# Editing a nanobody against a Prevotella periplasmic protein

Target, a periplasmic protein from Prevotella: MKKIVLTMVALLSMNLAYAGSGIAAPADEAKVYDMSVNYRKLGMCLGLDYDQMDAVEMIHKRFCDDMMEAAAAEKDKQEELLQKAVLRDLRYMRAVLDQRQYRKYQQLLNVTLRNRGLIK

Starting nanobody, numbered sequentially along the chain: QVQLQESGGGLVQAGDSLRLSCTTSGSIFRFYLIGWFRQAPGEEREFGASIFRNGLTNYADSVKGRFTISRDNAKNTVYLQMNSLKAEDTAVYYCAALPPRRYPDPPDLFYWGQGTQVTVSS

Predicted starting complex, target first:
């Protein structure tokens, strides 16, 4: 479980496997918008208490939904919807996470988005 | 059924203090956190301060050291004491409460109050 959780937190970075090989799965563009994570591992990584854990899961699940809505949108709207989803997620996470936890969350999110080719 | 009511907004001068109140319609302990966001004209809502049910507090960098969030459990009320106000603090201030999972999902993750205007003149 604990070793598998490290592999699952690398799932936030696991699109590194896609980016690291230089071969994305281009026929499945909607999958790069899938922000699903193991919340227990995310909580351990950020050092969350139980209430923060529940709050982060609620906020992040909505972010996952927003990202899949962006994936399903017209191509010319996808970037706008993605930006709105990210900003909304970070705005609410700022209320739940202290400064150190928030910066780590931002770093994990930015790495994931970059590795999936969704931001530079 | 959750209702949040803000009060205490108004027009003040730079350097003044103001205290906002947010009263919930039920027990304040049922929420993971209650906090304050603010929205200046033409801007998105931004986080200001929050207090968890265990008493821990969190502040945006722009208000840290000037604002203090606190709660009165007997009155089901959360306060935002705002000291050393600046023109940049001018905004509508919204109380927000994050419910536990067993509650119906609110439209925007939080239950929101109607907002109270704070205007700081230079």
């Amino acid at each position: 479980m604990k070793k598998i959780v490290l592999t699952m937190v690398a799932l936030l970075s696991m699109n590194l496997a896609y980016a690291g090989s230089g071969i994305a799965a281009p026929a499945d563009e909607a999958k790069v918008y899938d922000m699903s994570v193991n919340y227990r591992k995310l909580g351990m990584c950020l050092g969350l208490d139980y209430d923060q854990m529940d709050a982060v899961e609620m906020i992040h699940k909505r972010f996952c939904d927003d990202m899949m809505e962006a994936a399903a949108a017209e191509k010319d709207k996808q970037e706008e919807l993605l930006q709105k989803a990210v900003l909304r997620d970070l705005r609410y996470m700022r209320a739940v996470l202290d400064q150190r936890q928030y910066r780590k969350y931002q770093q994990l999110l930015n790495v994931t988005l970059r590795n999936r080719g969704l931001i530079k | 059924q959750v209702q949040l009511q803000e009060s205490g907004g108004g027009l003040v001068q730079a350097g003044d203090s103001l205290r906002l109140s947010c009263t919930t319609s039920g027990s304040i302990f049922r929420f993971y956190l209650i906090g304050w966001f603010r929205q200046a004209p033409g801007e998105e809502r931004e986080f200001g301060a929050s207090i968890f049910r265990n008493g821990l507090t969190n502040y945006a960098d722009s208000v840290k050291g000037r604002f203090t969030i606190s709660r009165d459990n007997a009155k089901n009320t959360v306060y935002l004491q705002m000291n050393s106000l600046k023109a940049e603090d001018t905004a509508v201030y919204y109380c927000a409460a994050l419910p536990p999972r067993r509650y119906p999902d609110p439209p925007d993750l939080f239950y929101w109050g109607q907002g109270t205007q704070v205007t700081v003149s230079s």

Nothing here was measured, as both the structures and the effects on binding are computed predictions.

## The CDR2 and CDR3 loops

The first mutant combined R53N in CDR2 with D108W in CDR3, and was predicted to diminish binding relative to the starting design. The binder's R53 had formed a salt bridge with target D51, whereas asparagine found no lasting partner. Binder D108 had paired with target R88 while hydrogen bonding to and resting against target Y92. Tryptophan, bulky and uncharged, only grazed target R62 and Y92. Giving up charge pairs in both loops plausibly explained the result, though neither edit could be blamed individually.

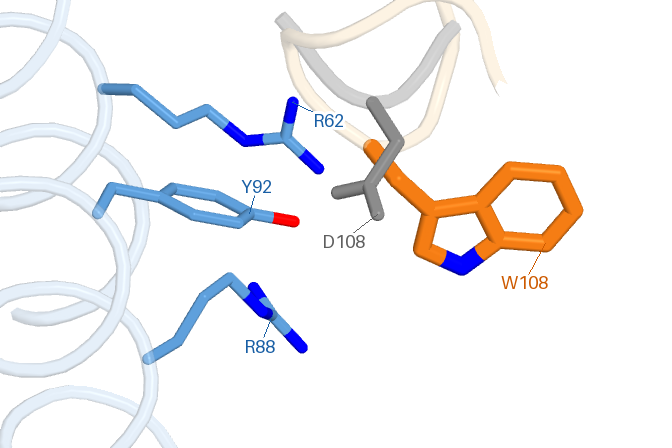
D108W beside target R62, R88 and Y92, with the old side chain in gray, the new one in orange and target residues in blue. Only one of the repeated predictions is pictured each time, with dashes for its possible hydrogen bonds; only those that persist from model to model count as bonds in the text.

R53K, made alone on the starting design, was predicted to leave binding about the same. Lysine kept the positive charge but only brushed target D51, where arginine had made a salt bridge. That suggested this particular bridge was dispensable, at least with a positive side chain still nearby. The edit was not kept.

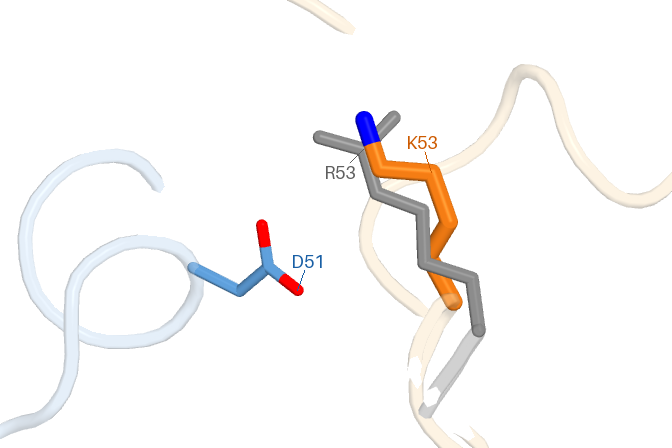
R53K next to target D51.

The CDR2 edit S50R was predicted to diminish binding sharply. Serine had hydrogen bonded to the backbone of target A95. Arginine kept such a bond and also pressed against A95, but binder N58 lost its own bond to that backbone. These modest changes did not fully explain so large a drop. One possibility was that a long, charged side chain was hard to accommodate so close to the target's nonpolar A95 and V96.

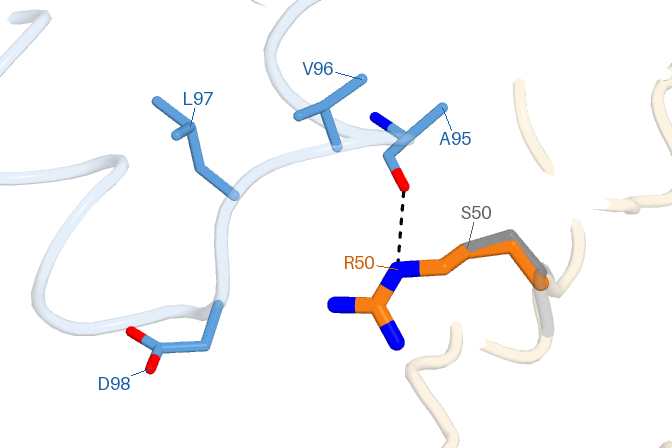
S50R with target A95, V96, L97 and D98.

Pairing N54D with Y59W gave a mutant predicted to diminish binding. Binder N54 had made only glancing contact with target D49, and aspartate put a negative charge near both D49 and D51 of the target. Binder position 59 hydrogen bonded to target R94 through its backbone, and that bond survived the change of ring. Repulsion from the acidic patch was the more obvious explanation, although a cost from the tryptophan could not be excluded.

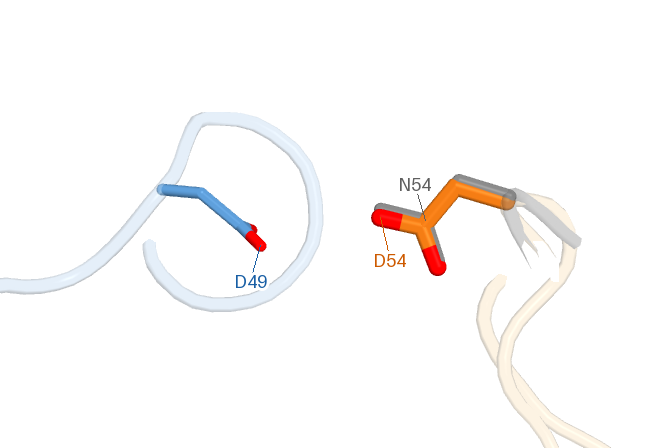
N54D beside target D49.

Next came N58K, which was predicted to diminish binding. Asparagine's amide can both donate and accept hydrogen bonds, and here it had engaged the backbone of target R94, A95 and L97 at the end of a helix, as well as the R94 side chain. Lysine merely lay against target L97 and D98, and the backbone bond from binder Y59 to target R94 also disappeared. New contacts elsewhere, including binder L98 and P99 against target M58, apparently did not compensate.

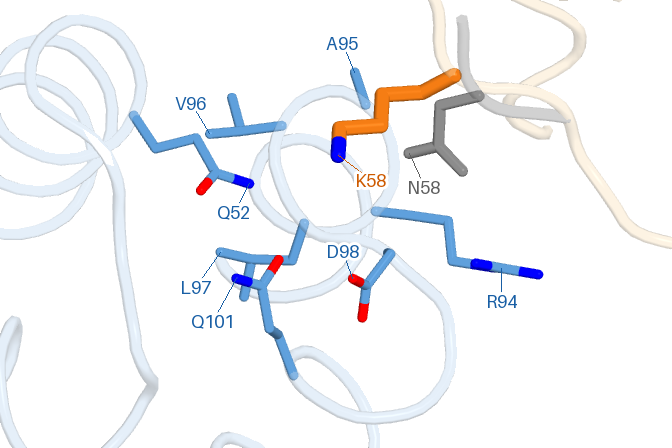
N58K among target Q52, R94, A95, V96, L97, D98 and Q101.

With N58D and Y59W together, the prediction was for diminished binding, so the starting design remained the best design so far. Aspartate exchanged the hydrogen bonds at the helix end for a salt bridge with target R91. Binder W59 only skimmed that arginine and no longer bonded to target R94. The whole nanobody shifted, carrying its Y32 away from target D54 and M58 and onto A95 and V96. The new charge may have favored a poorer placement, since Y59W had appeared earlier without such a shift.

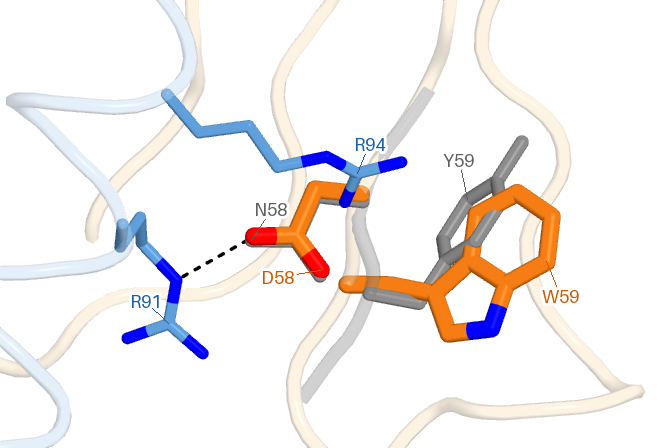
N58D and Y59W near target R91 and R94, with the old binder laid onto the new pose.

In CDR3, L98F plus L109V was predicted to diminish binding severely. Binder L98 had sat against target A55, and binder L109 against target I59, R62 and Y92. The mutant could not be placed reliably on the target, so there were no new contacts to interpret. Phenylalanine is larger than leucine and valine is shorter, so the pair may have crowded one part of a hydrophobic surface while leaving a gap in another. Their separate effects were unknown.

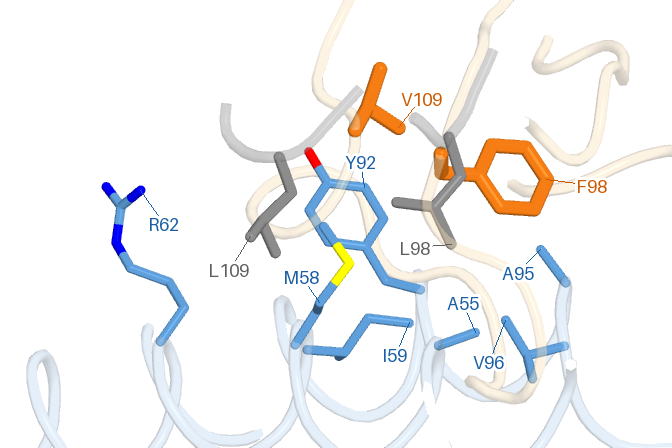
L98F and L109V laid onto the earlier design's pose, with target A55, M58, I59, R62, Y92, A95 and V96.

## CDR1, CDR2 and the target's acidic patch

The CDR1 edit Y32S was predicted to boost binding, and this mutant became the best design so far. Tyrosine had leaned on target D51, D54 and M58 and hydrogen bonded to D54, while serine hardly reached D54. The surrounding contacts rearranged: binder F52 met target D51, binder N54 hydrogen bonded to it, and binder L33 moved from target V96 to A95. Binder R53 lost its salt bridge, and binder R101 lost contact with target M58. Removing a bulky ring beside the acidic residues may have let the loops settle more comfortably, even at the expense of direct contact.

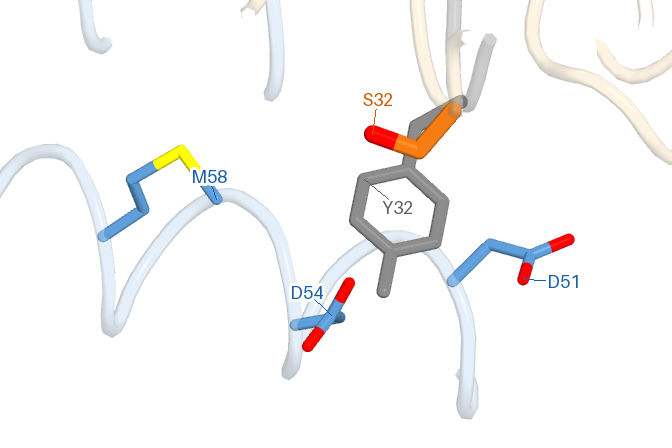
Y32S with target D51, D54 and M58.

F52L and L56R were then added on top of Y32S, and together they were predicted to boost binding. Leucine at 52 kept phenylalanine's contacts with target D51 and Q52 but let go of target V96, which binder L33 picked up again. Binder L56 had scarcely met target D49, whereas arginine formed salt bridges with target D49 and D98 and lay along Q52. The bridge from binder R53 to target D51 also returned. A positive side chain between acidic residues was an attractive explanation, but neither edit was tested alone. Both were carried forward with Y32S as the best design so far.

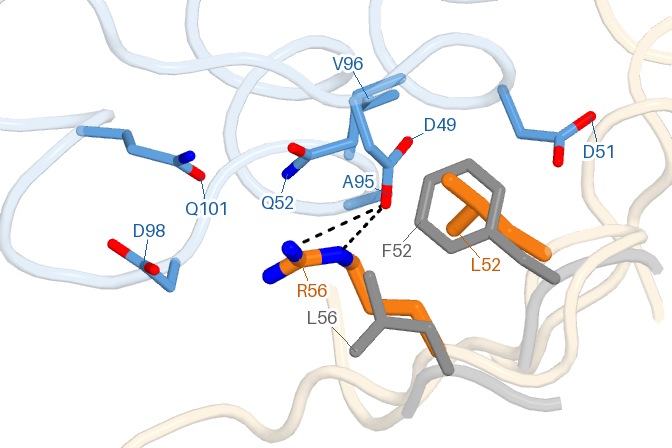
F52L and L56R with target D49, D51, Q52, A95, V96, D98 and Q101.

## Along the target's helices

A mutant carrying N58V and P104L was predicted to leave binding essentially unchanged. In the best design so far, binder N58 hydrogen bonded to the backbone of target A95 and V96. Valine could not do that and rested on target L97 instead. Binder position 104 had no stable target contact as either proline or leucine. Salt bridges from binder E44 to target R91 and from binder R56 to target D98 dropped out, suggesting that neither was essential. The edits were not retained.

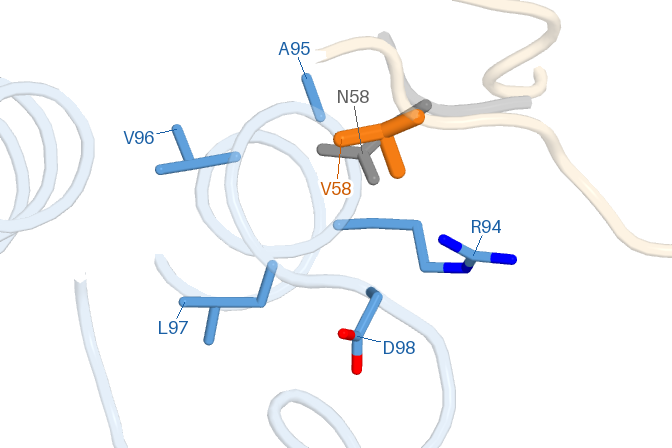
N58V, from the mutant that also carried P104L, with target R94, A95, V96, L97 and D98.

R101I with D108L made no appreciable difference to predicted binding. Binder R101 had formed salt bridges with target D54 and E57, but also sat near the like charge of target K61. Isoleucine lay against target D54, E57, M58 and K61, with a backbone hydrogen bond to D54. Leucine at 108 gave up the aspartate's bridge to target R88 and its hydrogen bonds to target Y92, leaving only faint contact with R62 and Y92. Added packing and relief of repulsion may have offset the losses, or those polar contacts may have been worth little. Neither edit was kept.

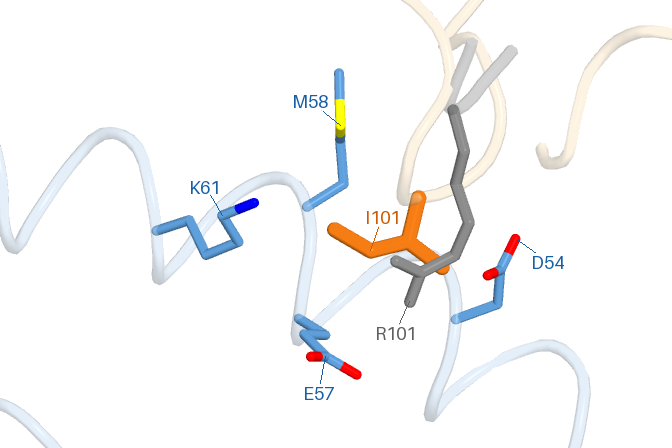
R101I with target D54, E57, M58 and K61.

The combination of L33S and P107V was predicted to diminish binding greatly. Binder L33 had covered target A95 and V96, and serine made no persistent contact there. Binder L52 also came away from target D51 and Q52, and binder E44 lost its bridge to target R91. Valine at 107 preserved proline's backbone hydrogen bond to target R62. The contacts pointed to lost hydrophobic packing at 33, although replacing a proline could also have loosened CDR3.

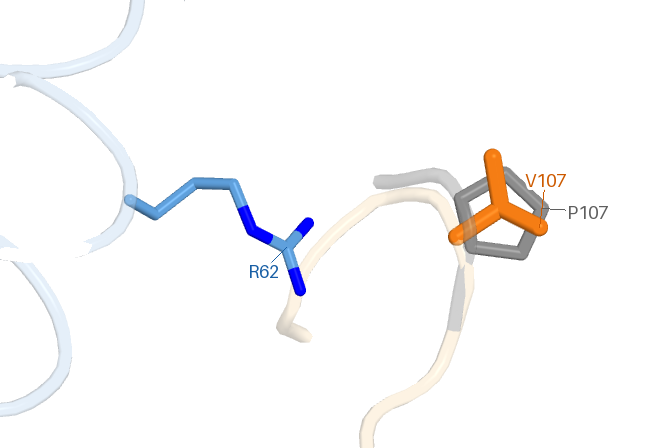
P107V beside target R62.

On its own, N58V left predicted binding level with the best design so far. Valine traded asparagine's bonds to the target backbone for nonpolar contact with target A95, and binder D61 gained a salt bridge with target R94. In this background the amide appeared to be replaceable, though with no advantage.

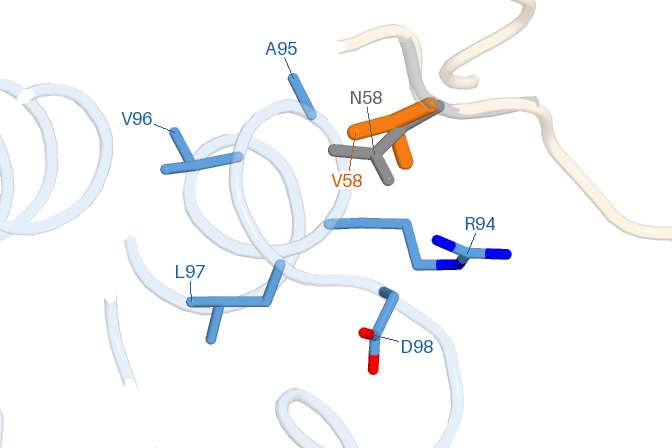
N58V as a single edit, with target R94, A95, V96, L97 and D98.

For N58I, the prediction was little or no change in binding. Isoleucine spread over target V96, L97 and D98 in place of the hydrogen bonds. Meanwhile binder R56 lost its bridge to target D98, binder D108 its bridge to target R88, and binder W112 its contact with target Y92. Taken together, the mutants at 58 suggested that neutral side chains suited this helix end better than charged ones. The charged ones had been tried on the starting design, however, so the comparison was imperfect. Asparagine stayed.

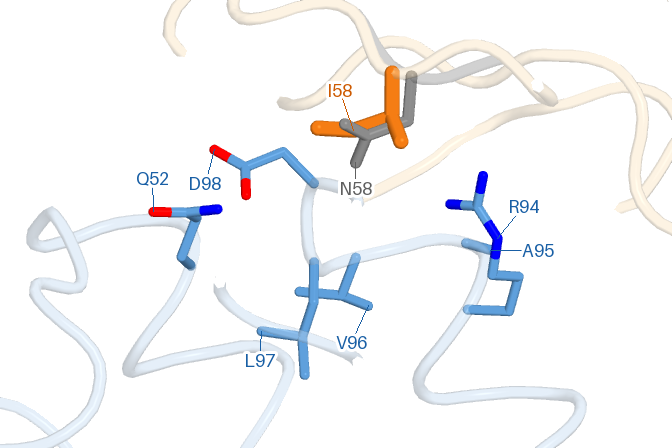
N58I among target Q52, R94, A95, V96, L97 and D98.

Back in CDR1, S32N was predicted neither to boost nor to diminish binding noticeably. Serine had lightly touched target D54, A55 and M58, while asparagine hydrogen bonded to D54. Binder N54 gained a backbone bond to target D51, but binder E44 lost its salt bridge and binder L98 lost contact with target I59. Since the original tyrosine had also bonded to target D54, modest size seemed to matter more here than that bond. Serine was retained.

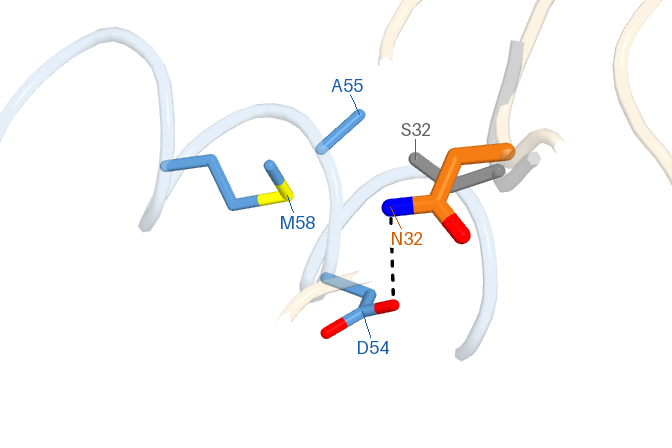
S32N with target D54, A55 and M58.

Editing CDR3 with D105H and P107A left predicted binding much as it was. Binder D105 had made no consistent target contact, and histidine reached target M58. Alanine at 107 kept the hydrogen bond to target R62, as valine had, which made sense for a bond formed by the backbone. Additional backbone bonds, from binder N54 to target D51 and from binder R101 to target D54, brought no evident net benefit, and the edits were not kept.

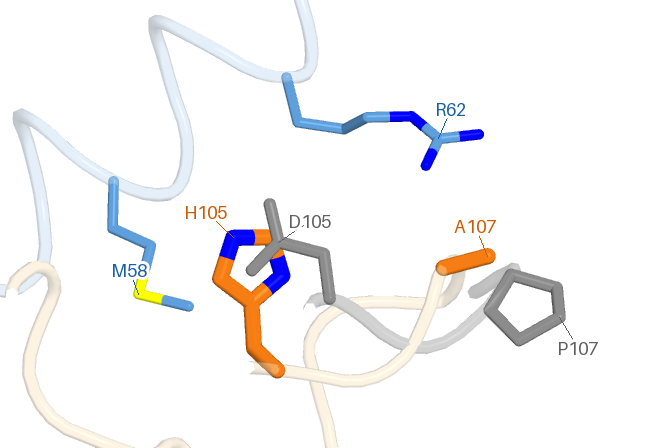
D105H and P107A with target M58 and R62.

## The whole interface

The best design overall carried Y32S, F52L and L56R. Together these edits were predicted to boost binding over the start, and the interface was modelled with confidence.

Final nanobody: QVQLQESGGGLVQAGDSLRLSCTTSGSIFRFSLIGWFRQAPGEEREFGASILRNGRTNYADSVKGRFTISRDNAKNTVYLQMNSLKAEDTAVYYCAALPPRRYPDPPDLFYWGQGTQVTVSS

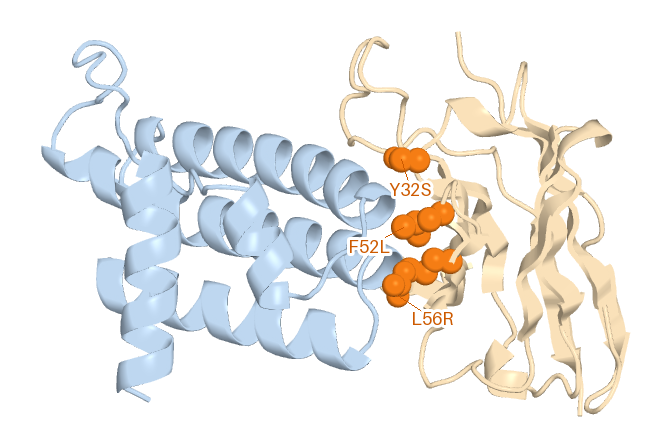
The final complex, with the target in pale blue, the binder in pale orange and the side chains that differ from the start as orange spheres.

The predictions favored a binder with a well-fitted hydrophobic center: L33 against target A95 and V96, and L98 and L109 against the surface formed by target A55, M58, I59 and Y92. Mutants that altered these leucines were among the poorest, although each carried more than one edit. The binder's aromatic F37, F47, F110 and W112 lined the target helix from R91 to A95, but were never varied.

Around that center, the predictions favored a small polar side chain at binder position 32, serine at 50, and leucine at 52 together with arginine at 56, which faced target D49 and D98. Binder position 58 accepted asparagine, valine or isoleucine. The salt bridges from binder R53, R101 and D108 looked negotiable, and position 107 bonded through its backbone.

The changes to avoid, by the same predictions, were a long charged side chain at binder position 50, a bulky ring at 32, and probably any charge at 58 or an acid at 54 beside target D49 and D51. Combining R53N with D108W was also unfavorable, and the central leucines were best left as they were.